Editing an antibody Fv against a Hafnia alvei transcriptional regulator

The binder covers a mostly helical face of the target, a transcriptional regulator from Hafnia alvei, possibly a single domain of it. This face holds a hydrophobic patch, a short loop between helices, and a rim of basic and polar side chains. All structures and binding outcomes here are predictions, with no experiment behind them.

Target: MDLKTYLKSNRITQQQFADIVGCSQSSISSVIKGKSKFGPETAVEVAAATNYEVTPHELRPTIFIRPTDGIPEEHQNTTKEN

Starting Fv: VH: QVQLVQSGAEVKKPGSSVKVSCKASGGSVNTGGISWVRQAPGQGLEWMGWIFPVLRATNYAQKFQGRVIITADESSNTAYMELNSLKSEDTAVYYCAKNDVIFDDDDDDADAEVLEIWGQGTMVTVSS VL: DIVLTQTPLSLPVSLGDQASISCRSSQSLIDDFGNNYLHWYLQKPGQSPKLLIYKASTRFSGVPDRFSGSGSGTDFTLKISRVEAEDLGVYFCSQGLKKLTITFGAGTKLELK

The two are predicted to dock like this:
Amino acid sequence: MDLKTYLKSNRITQQQFADIVGCSQSSISSVIKGKSKFGPETAVEVAAATNYEVTPHELRPTIFIRPTDGIPEEHQNTTKEN
Amino acid sequence: QVQLVQSGAEVKKPGSSVKVSCKASGGSVNTGGISWVRQAPGQGLEWMGWIFPVLRATNYAQKFQGRVIITADESSNTAYMELNSLKSEDTAVYYCAKNDVIFDDDDDDADAEVLEIWGQGTMVTVSS
Amino acid sequence: DIVLTQTPLSLPVSLGDQASISCRSSQSLIDDFGNNYLHWYLQKPGQSPKLLIYKASTRFSGVPDRFSGSGSGTDFTLKISRVEAEDLGVYFCSQGLKKLTITFGAGTKLELK
């Protein structure tokens, strides 16, 4: 899902999320509004903070070309394999 | 709509531990965060810490760091606060409260986090 | 760490009086977009606290319009235009802007003379 939807559905503010990932609220707002993009390392960190509900592909589709790119294998719905 | 129901009053000896439960109904323990706040008799409110289960994040007030453990269990829809090495000054009513977000429909940057929903409180008495 | 200082600690009133309660923060509570993350709660005798006002000046749902909040940055005020019996209790200011922490003021007891 996109980051804006993730934050609203989980009832998380931009400031709280910014504090957890270690960036500014203005950076989060700028990306959500489409005015900037996360760098590739930040995109992976942001995705990891959401437990991959927001994927690196969704944040940077031109860098993480496949839907599972940048997601550790254990988070690619692997619980169904057990 | 969401309600928080806490476990019953407890009497504890100094040096022991207490674990207070906070069961959510009409909503999920996992959405937003859950804070624990205590109030000693005749005193003000003291924030102890919070958990954001979806973010796998906890933070504790410095005063309680090392003595408090806050957890959440999705399967039982229940949050817990454990306070270790109890002292007489830990005698208080302990509240859980849901860290919830008031979304501004016109401006996402103006969203506010508040303690909107509070449990009924749990009296913990520490006496020898 | 952010410290909230409330004055007065006790405010004796008669019903129908105007009441004013101050909260001062050791640090600015304004975010990058100009929002003031200062909130007000009321705890009536024998009850859990209830949210009254959030972001300095916005009344929470169901809060009567005799309650108003004002201020910015470090200095905030809660006013009650005409005190009613149901308004008696302890008022707390609170912040939850940054550092993943929540802070409360010591409280102001609104009580009858």
């Amino acid at each position: 899902m996109d980051l804006k939807t993730y934050l609203k559905s989980n009832r998380i503010t931009q400031q709280q999320f910014a504090d957890i990932v270690g960036c500014s609220q203005s950076s989060i707002s700028s990306v959500i509004k489409g005015k900037s993009k996360f760098g590739p390392e930040t995109a992976v960190e942001v995705a990891a903070a959401t437990n991959y509900e927001v994927t690196p592909h969704e944040l940077r589709p031109t860098i993480f070309i496949r839907p599972t790119d940048g997601i550790p294998e254990e988070h690619q719905n692997t619980t169904k394999e057990n | 709509q969401v309600q928080l129901v806490q476990s019953g009053a407890e009497v504890k000896k100094p040096g022991s531990s207490v674990k207070v439960s906070c069961k959510a109904s009409g909503g999920s323990v996992n959405t937003g965060g859950i804070s624990w706040v205590r109030q000693a008799p005749g005193q003000g409110l003291e924030w102890m810490g919070w958990i954001f289960p979806v973010l796998r994040a906890t933070n504790y007030a410095q005063k309680f760091q090392g003595r408090v453990i806050i957890t959440a269990d999705e399967s039982s829809n229940t949050a817990y606060m454990e306070l270790n090495s109890l002292k007489s000054e830990d005698t208080a009513v302990y509240y859980c409260a849901k860290n919830d977000v008031i979304f501004d429909d016109d401006d996402d940057d103006a969203d506010a986090e508040v303690l909107e929903i509070w449990g009924q409180g749990t009296m913990v008495t520490v006496s020898s | 760490d952010i410290v909230l200082t409330q004055t007065p600690l006790s405010l004796p009133v008669s019903l129908g009086d105007q009441a004013s309660i101050s909260c001062r923060s050791s640090q600015s509570l304004i975010d990058d977009f100009g929002n003031n993350y200062l909130h007000w709660y009321l705890q009536k005798p024998g009850q859990s606290p209830k949210l009254l006002i959030y972001k300095a000046s916005t009344r929470f749902s169901g809060v009567p319009d005799r309650f108003s909040g004002s201020g910015s940055g470090t200095d905030f005020t809660l006013k009650i235009s005409r005190v009613e019996a149901e308004d008696l209790g302890v008022y707390f200011c609170s912040q939850g802007l940054k550092k993943l922490t929540i802070t409360f003021g010591a409280g102001t007891k609104l009580e009858l003379k």

Binder residues are marked HC (heavy chain) or LC (light chain), and unmarked residues belong to the target. Numbering runs sequentially along each chain and follows no antibody scheme. Each mutant is compared with the parent, the best design so far.

1. With HC L55G in place, the target is predicted to be engaged far worse than by the parent. HC L55, in CDR-H2, lies against Y6, I12, F17 and I20, the hydrophobic patch. Glycine has no side chain to cover these residues, which probably explains why the mutant finds no reliable binding position.

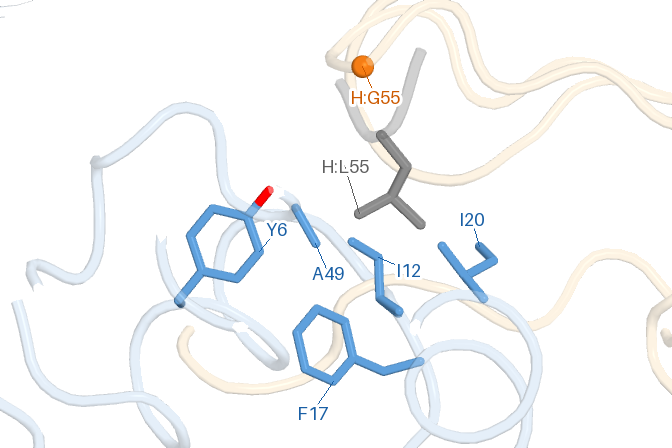
HC L55G laid onto the parent's pose near Y6, I12, F17 and I20, with the old side chain gray, the new residue orange and the target's residues blue. Here and below, any dashes link polar atoms that lie close in one sampled model; the discussion ignores those that don't recur across predictions.

2. Introducing HC V54Y sharply decreases predicted affinity. The small, branched valine of CDR-H2 rests against helical Y6 and N10. The mutant cannot be placed with confidence, and a likely reason is that an aromatic ring needs more room than this spot offers.

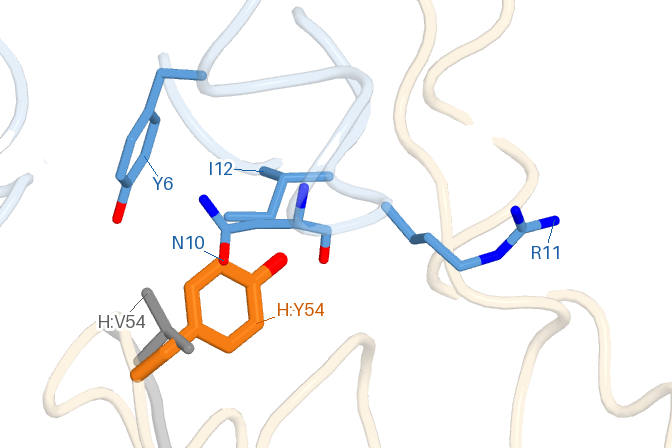
HC V54Y laid onto the parent's pose, with Y6, N10, R11 and I12.

3. Applied to the parent, HC L55S strongly disfavors modeled binding, and no dependable pose emerges. Serine is short and polar, a poor substitute for leucine against Y6, I12, F17 and I20. Taken with the glycine mutant, this suggests that the patch needs a sizeable nonpolar side chain.

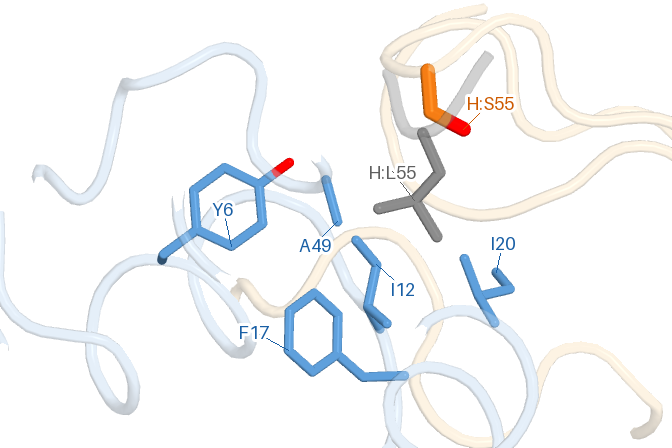
HC L55S laid onto the parent's pose, with Y6, I12, F17 and I20.

4. When LC F33H is modeled, the complex is about as stable as before. The CDR-L1 phenylalanine lies across Q25, S26 and S29, whereas histidine hydrogen-bonds to Q25. Elsewhere, HC D111 comes against T13. On this polar stretch, a hydrogen bond seems a fair exchange for ring packing, and the parent stays.

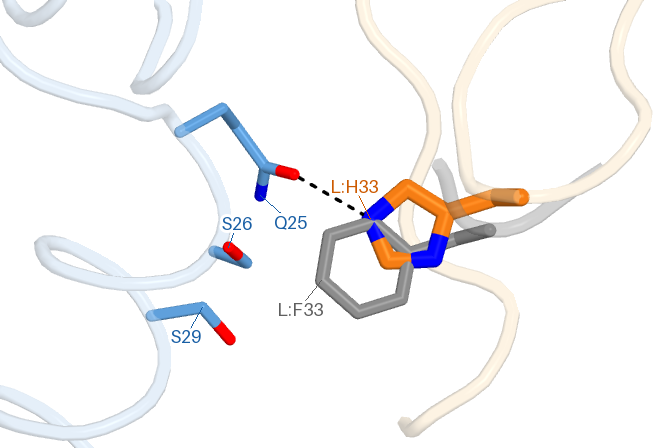
LC F33H beside Q25, S26 and S29.

5. The predicted interaction between the target and the HC G32I mutant suffers badly. In CDR-H1, HC G32 makes a backbone-to-backbone hydrogen bond with N10. Isoleucine may crowd that close approach or restrict the loop's shape, though the mutant's placement is too uncertain to tell which.

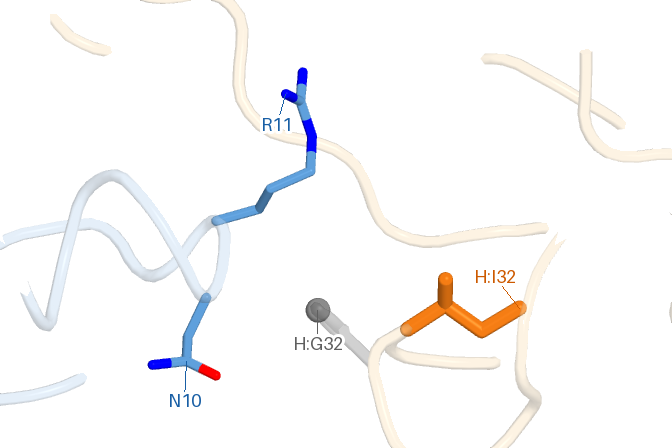
HC G32I beside N10 and R11.

6. With HC V101Y and HC D109Y in place, both in CDR-H3, modeled engagement is far worse than the parent's. HC V101 sits along R11, I12 and T13, its backbone hydrogen-bonded to R11. HC D109 hydrogen-bonds to Q14 and S29 and forms a salt bridge with K33. The mutant has no trustworthy pose. Added bulk at the target's loop or lost charge could be responsible, but the edits cannot be separated.

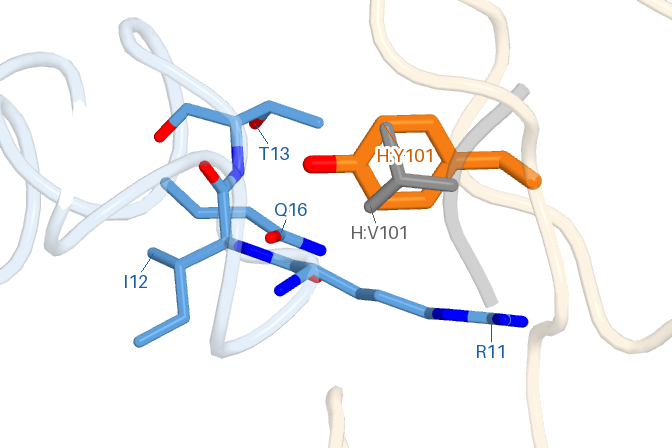
HC V101Y beside R11, I12, T13 and Q16.

7. Introducing HC A57K greatly lowers predicted affinity. This CDR-H2 alanine touches I20 with its methyl group. Lysine would bring a long, charged side chain to the edge of the hydrophobic patch, and the model no longer settles on a binding position.

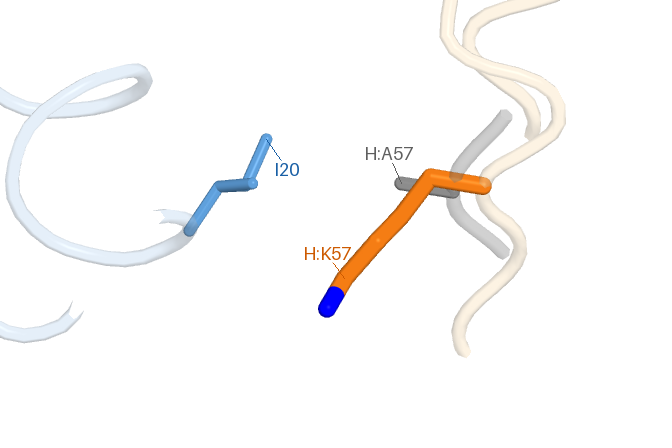
HC A57K laid onto the parent's pose, next to I20.

8. Applied to the parent, HC A57M heavily disfavors predicted binding, again without a reliable pose. Methionine is nonpolar and might seem a good partner for I20. Since it fares as poorly as lysine, the limit here is probably size more than charge.

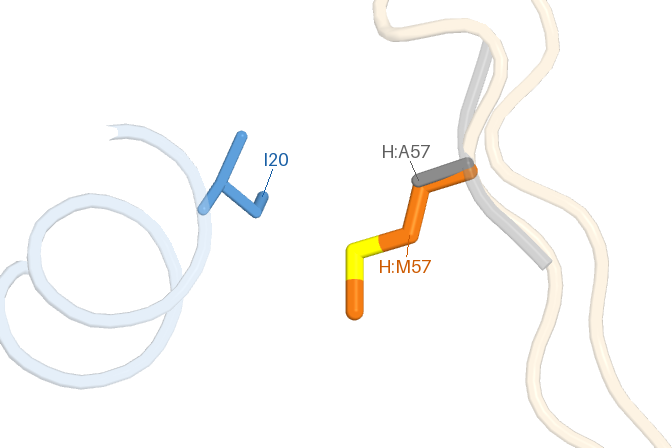
HC A57M next to I20.

9. When HC F103L and HC D109Q are modeled together, the complex is essentially unaffected. HC F103, in CDR-H3, lies against K8 and R11, and leucine keeps only K8. HC Q109 merely grazes Q14, giving up the aspartate's hydrogen bonds and its bridge to K33. HC D108 also loses its bridges to K4 and K8, and LC F33 leaves S26. These losses cost surprisingly little, perhaps because exposed ion pairs compete with water. The parent is kept.

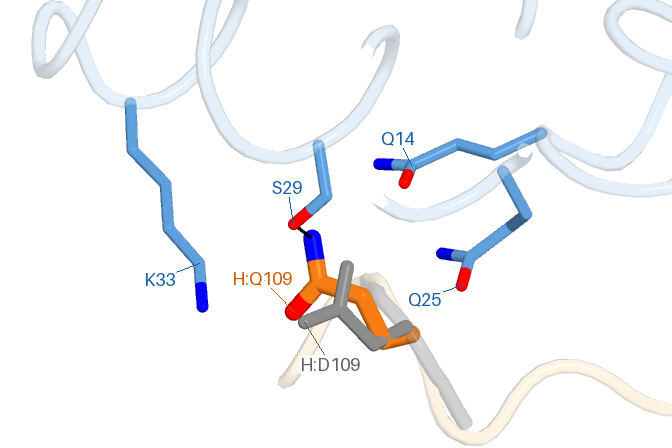
HC D109Q with Q14, Q25, S29 and K33.

10. The computed interaction between the target and the HC F52R mutant suffers severely. The CDR-H2 phenylalanine rests on Q16, beside the hydrophobic patch. No convincing complex forms with arginine, whose charge may be costly to bury where a neutral ring sat.

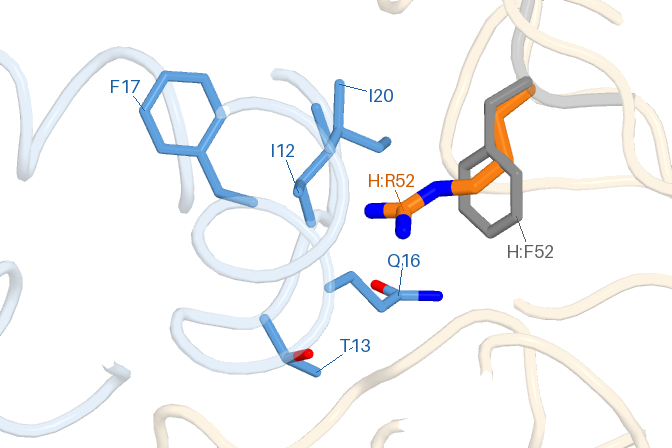
HC F52R laid onto the parent's pose, with I12, T13, Q16, F17 and I20.

11. With LC G96Y in place, the target is predicted to be engaged better than by the parent. The CDR-L3 glycine makes no steady contact. Tyrosine lies against Q15 and Q16 and hydrogen-bonds to D19, while HC E113 loses its hydrogen bond to Q16. The ring appears to fill unused space beside the helix, with a hydroxyl suited to its polar surface. This mutant becomes the parent.

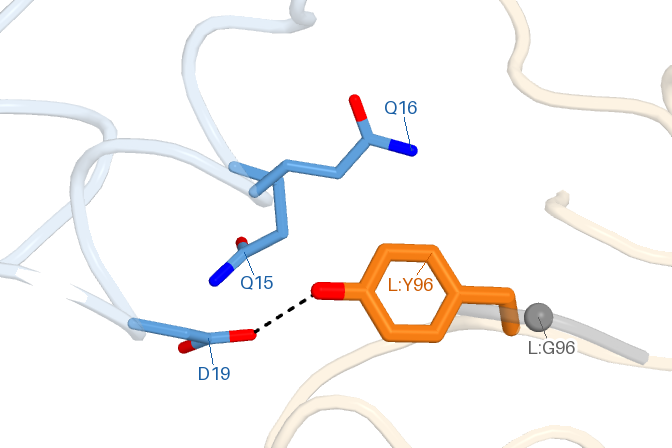
LC G96Y with Q15, Q16 and D19.

12. Introducing HC D108Y and LC K98R leaves predicted affinity about unchanged. In CDR-H3, tyrosine replaces the salt bridges to K4 and K8 with packing against both and a hydrogen bond to K8. In CDR-L3, arginine only skims Q15 and D19, as lysine did. HC E113 regains its bond to Q16, and HC D111 loses a bridge to K8. The exchanges seem to balance, and neither edit is kept.

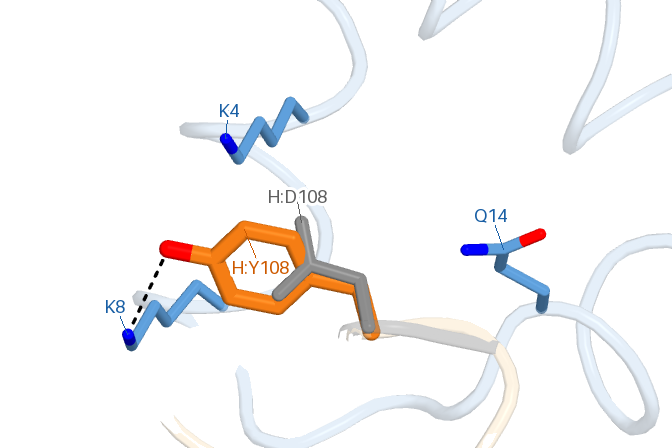
HC D108Y with K4, K8 and Q14.

13. Applied to the parent, HC V29I with HC E113Q favors modeled binding. HC position 29, in CDR-H1, has no steady target contact either way. In CDR-H3, glutamate only rested on Q16, while glutamine hydrogen-bonds to Q16 and the R11 backbone and touches T13. Contacts form between HC D108 and K8, LC K98 and Q15, and LC L100 and Q16. Meanwhile HC L55 leaves Y6, HC A57 leaves I20, and HC V101 loses its backbone bond to R11. A neutral amide may suit this spot better than a charge, but neither edit is tested alone. Both carry forward.

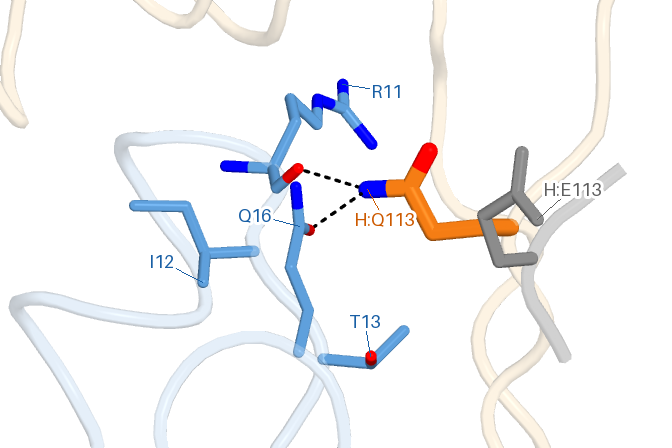
HC E113Q with R11, I12, T13 and Q16.

14. When HC D111E is modeled, the complex is destabilized. The CDR-H3 aspartate bridges to K8, whereas the longer glutamate turns to T13 and the Q14 backbone. HC V101 recovers its bond to R11, but HC D108 loses packing against K8, LC K99 its backbone bond to D19, and LC L100 its contact with I20. The extra methylene may shift the fit enough to loosen the light chain's hold.

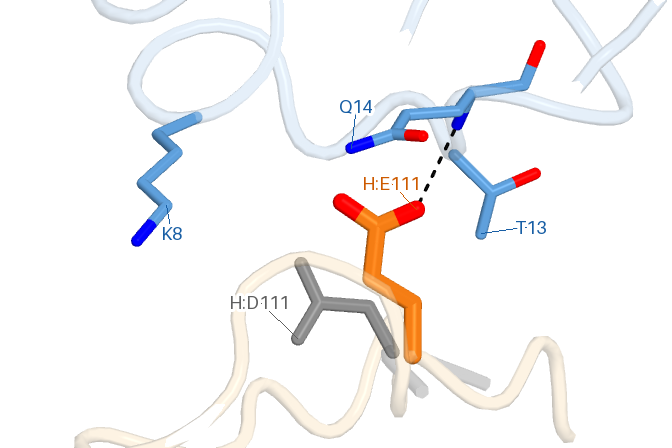
HC D111E with K8, T13 and Q14.

15. The predicted interaction between the target and the HC V54M mutant suffers. Methionine touches N10 just as valine does, and HC D108 loses its packing against K8. The contacts explain little, but the results for methionine and tyrosine together suggest that a compact side chain fits best.

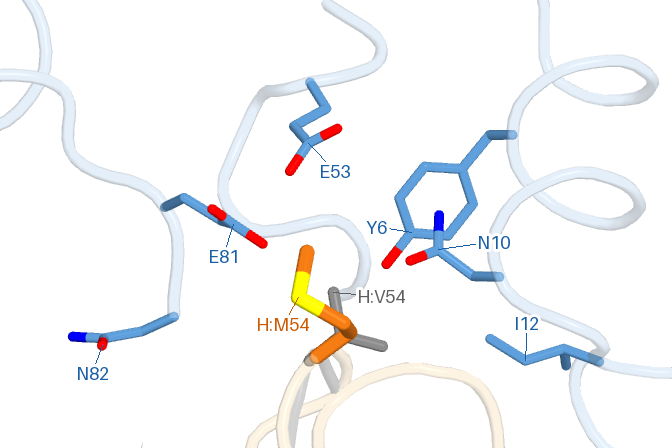
HC V54M with Y6, N10 and I12 among the nearby target residues.

16. With LC L97I in place, modeled engagement is about as good as the parent's. Both isomers only brush Q15 from CDR-L3, so moving the branch point probably changes little that the target meets. The edit is not kept.

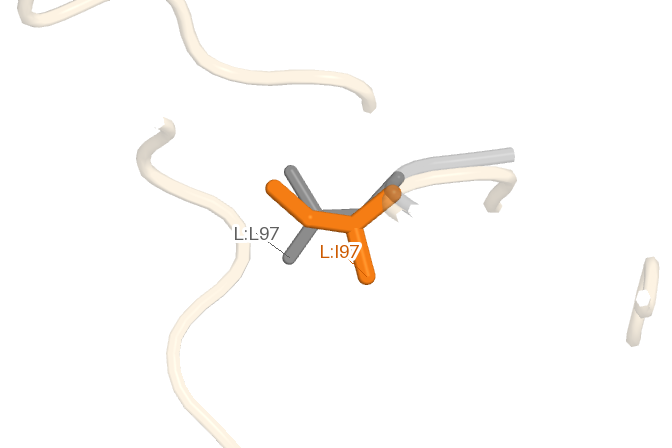
LC L97I, with no target residue close enough to be drawn.

17. Introducing HC Q113A increases predicted affinity. Alanine gives up the hydrogen bonds to Q16 and the R11 backbone, and only lightly touches T13 and Q16. LC K98 also loses its packing against Q15. However, HC L55 returns to Y6, and HC F52 and HC A57 both meet I20. A smaller residue plausibly lets CDR-H2 seat more fully on the hydrophobic patch, outweighing the lost bonds. The edit is kept.

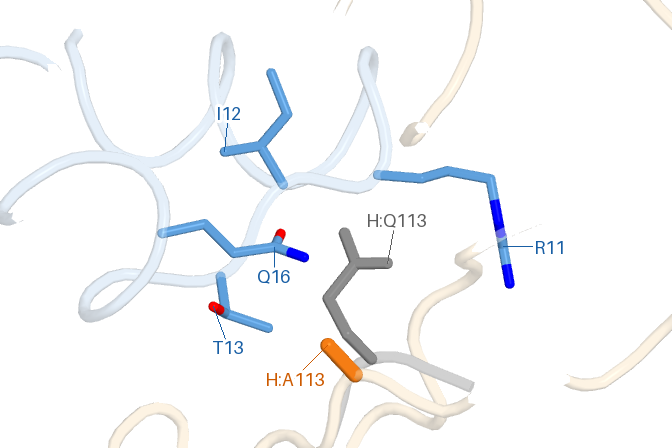
HC Q113A with R11, I12, T13 and Q16.

This last mutant is the best design overall. It carries HC V29I, HC E113A and LC G96Y, has a confidently modeled interface, and is predicted to bind far better than the starting Fv.

Final Fv: VH: QVQLVQSGAEVKKPGSSVKVSCKASGGSINTGGISWVRQAPGQGLEWMGWIFPVLRATNYAQKFQGRVIITADESSNTAYMELNSLKSEDTAVYYCAKNDVIFDDDDDDADAAVLEIWGQGTMVTVSS VL: DIVLTQTPLSLPVSLGDQASISCRSSQSLIDDFGNNYLHWYLQKPGQSPKLLIYKASTRFSGVPDRFSGSGSGTDFTLKISRVEAEDLGVYFCSQYLKKLTITFGAGTKLELK

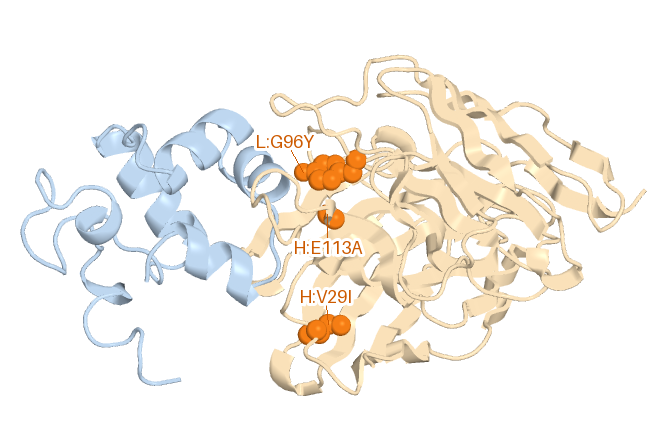
The final complex, with the target pale blue, the binder pale orange and the side chains that differ from the start as orange spheres.

The predictions favor a binder that fits closely over Y6, I12, F17 and I20. That calls for a sizeable hydrophobic residue at HC 55, a neutral ring at HC 52, and compact side chains at HC 54 and HC 57. Along N10 to T13, they favor keeping the backbone hydrogen bonds of HC G32 and HC V101, with alanine nearby at HC 113. The HC D100 salt bridge to R11 persists but is untested. On the helix bearing Q15, Q16 and D19, they favor tyrosine at LC 96, alongside the contacts of LC K99 and LC L100.

The rim around K4, K8, Q25 and K33 appears more tolerant, although aspartate is preferred to glutamate at HC 111. The predictions advise against shrinking HC 55, placing a positive charge at HC 52, or adding bulk at HC 32, HC 54 or HC 57.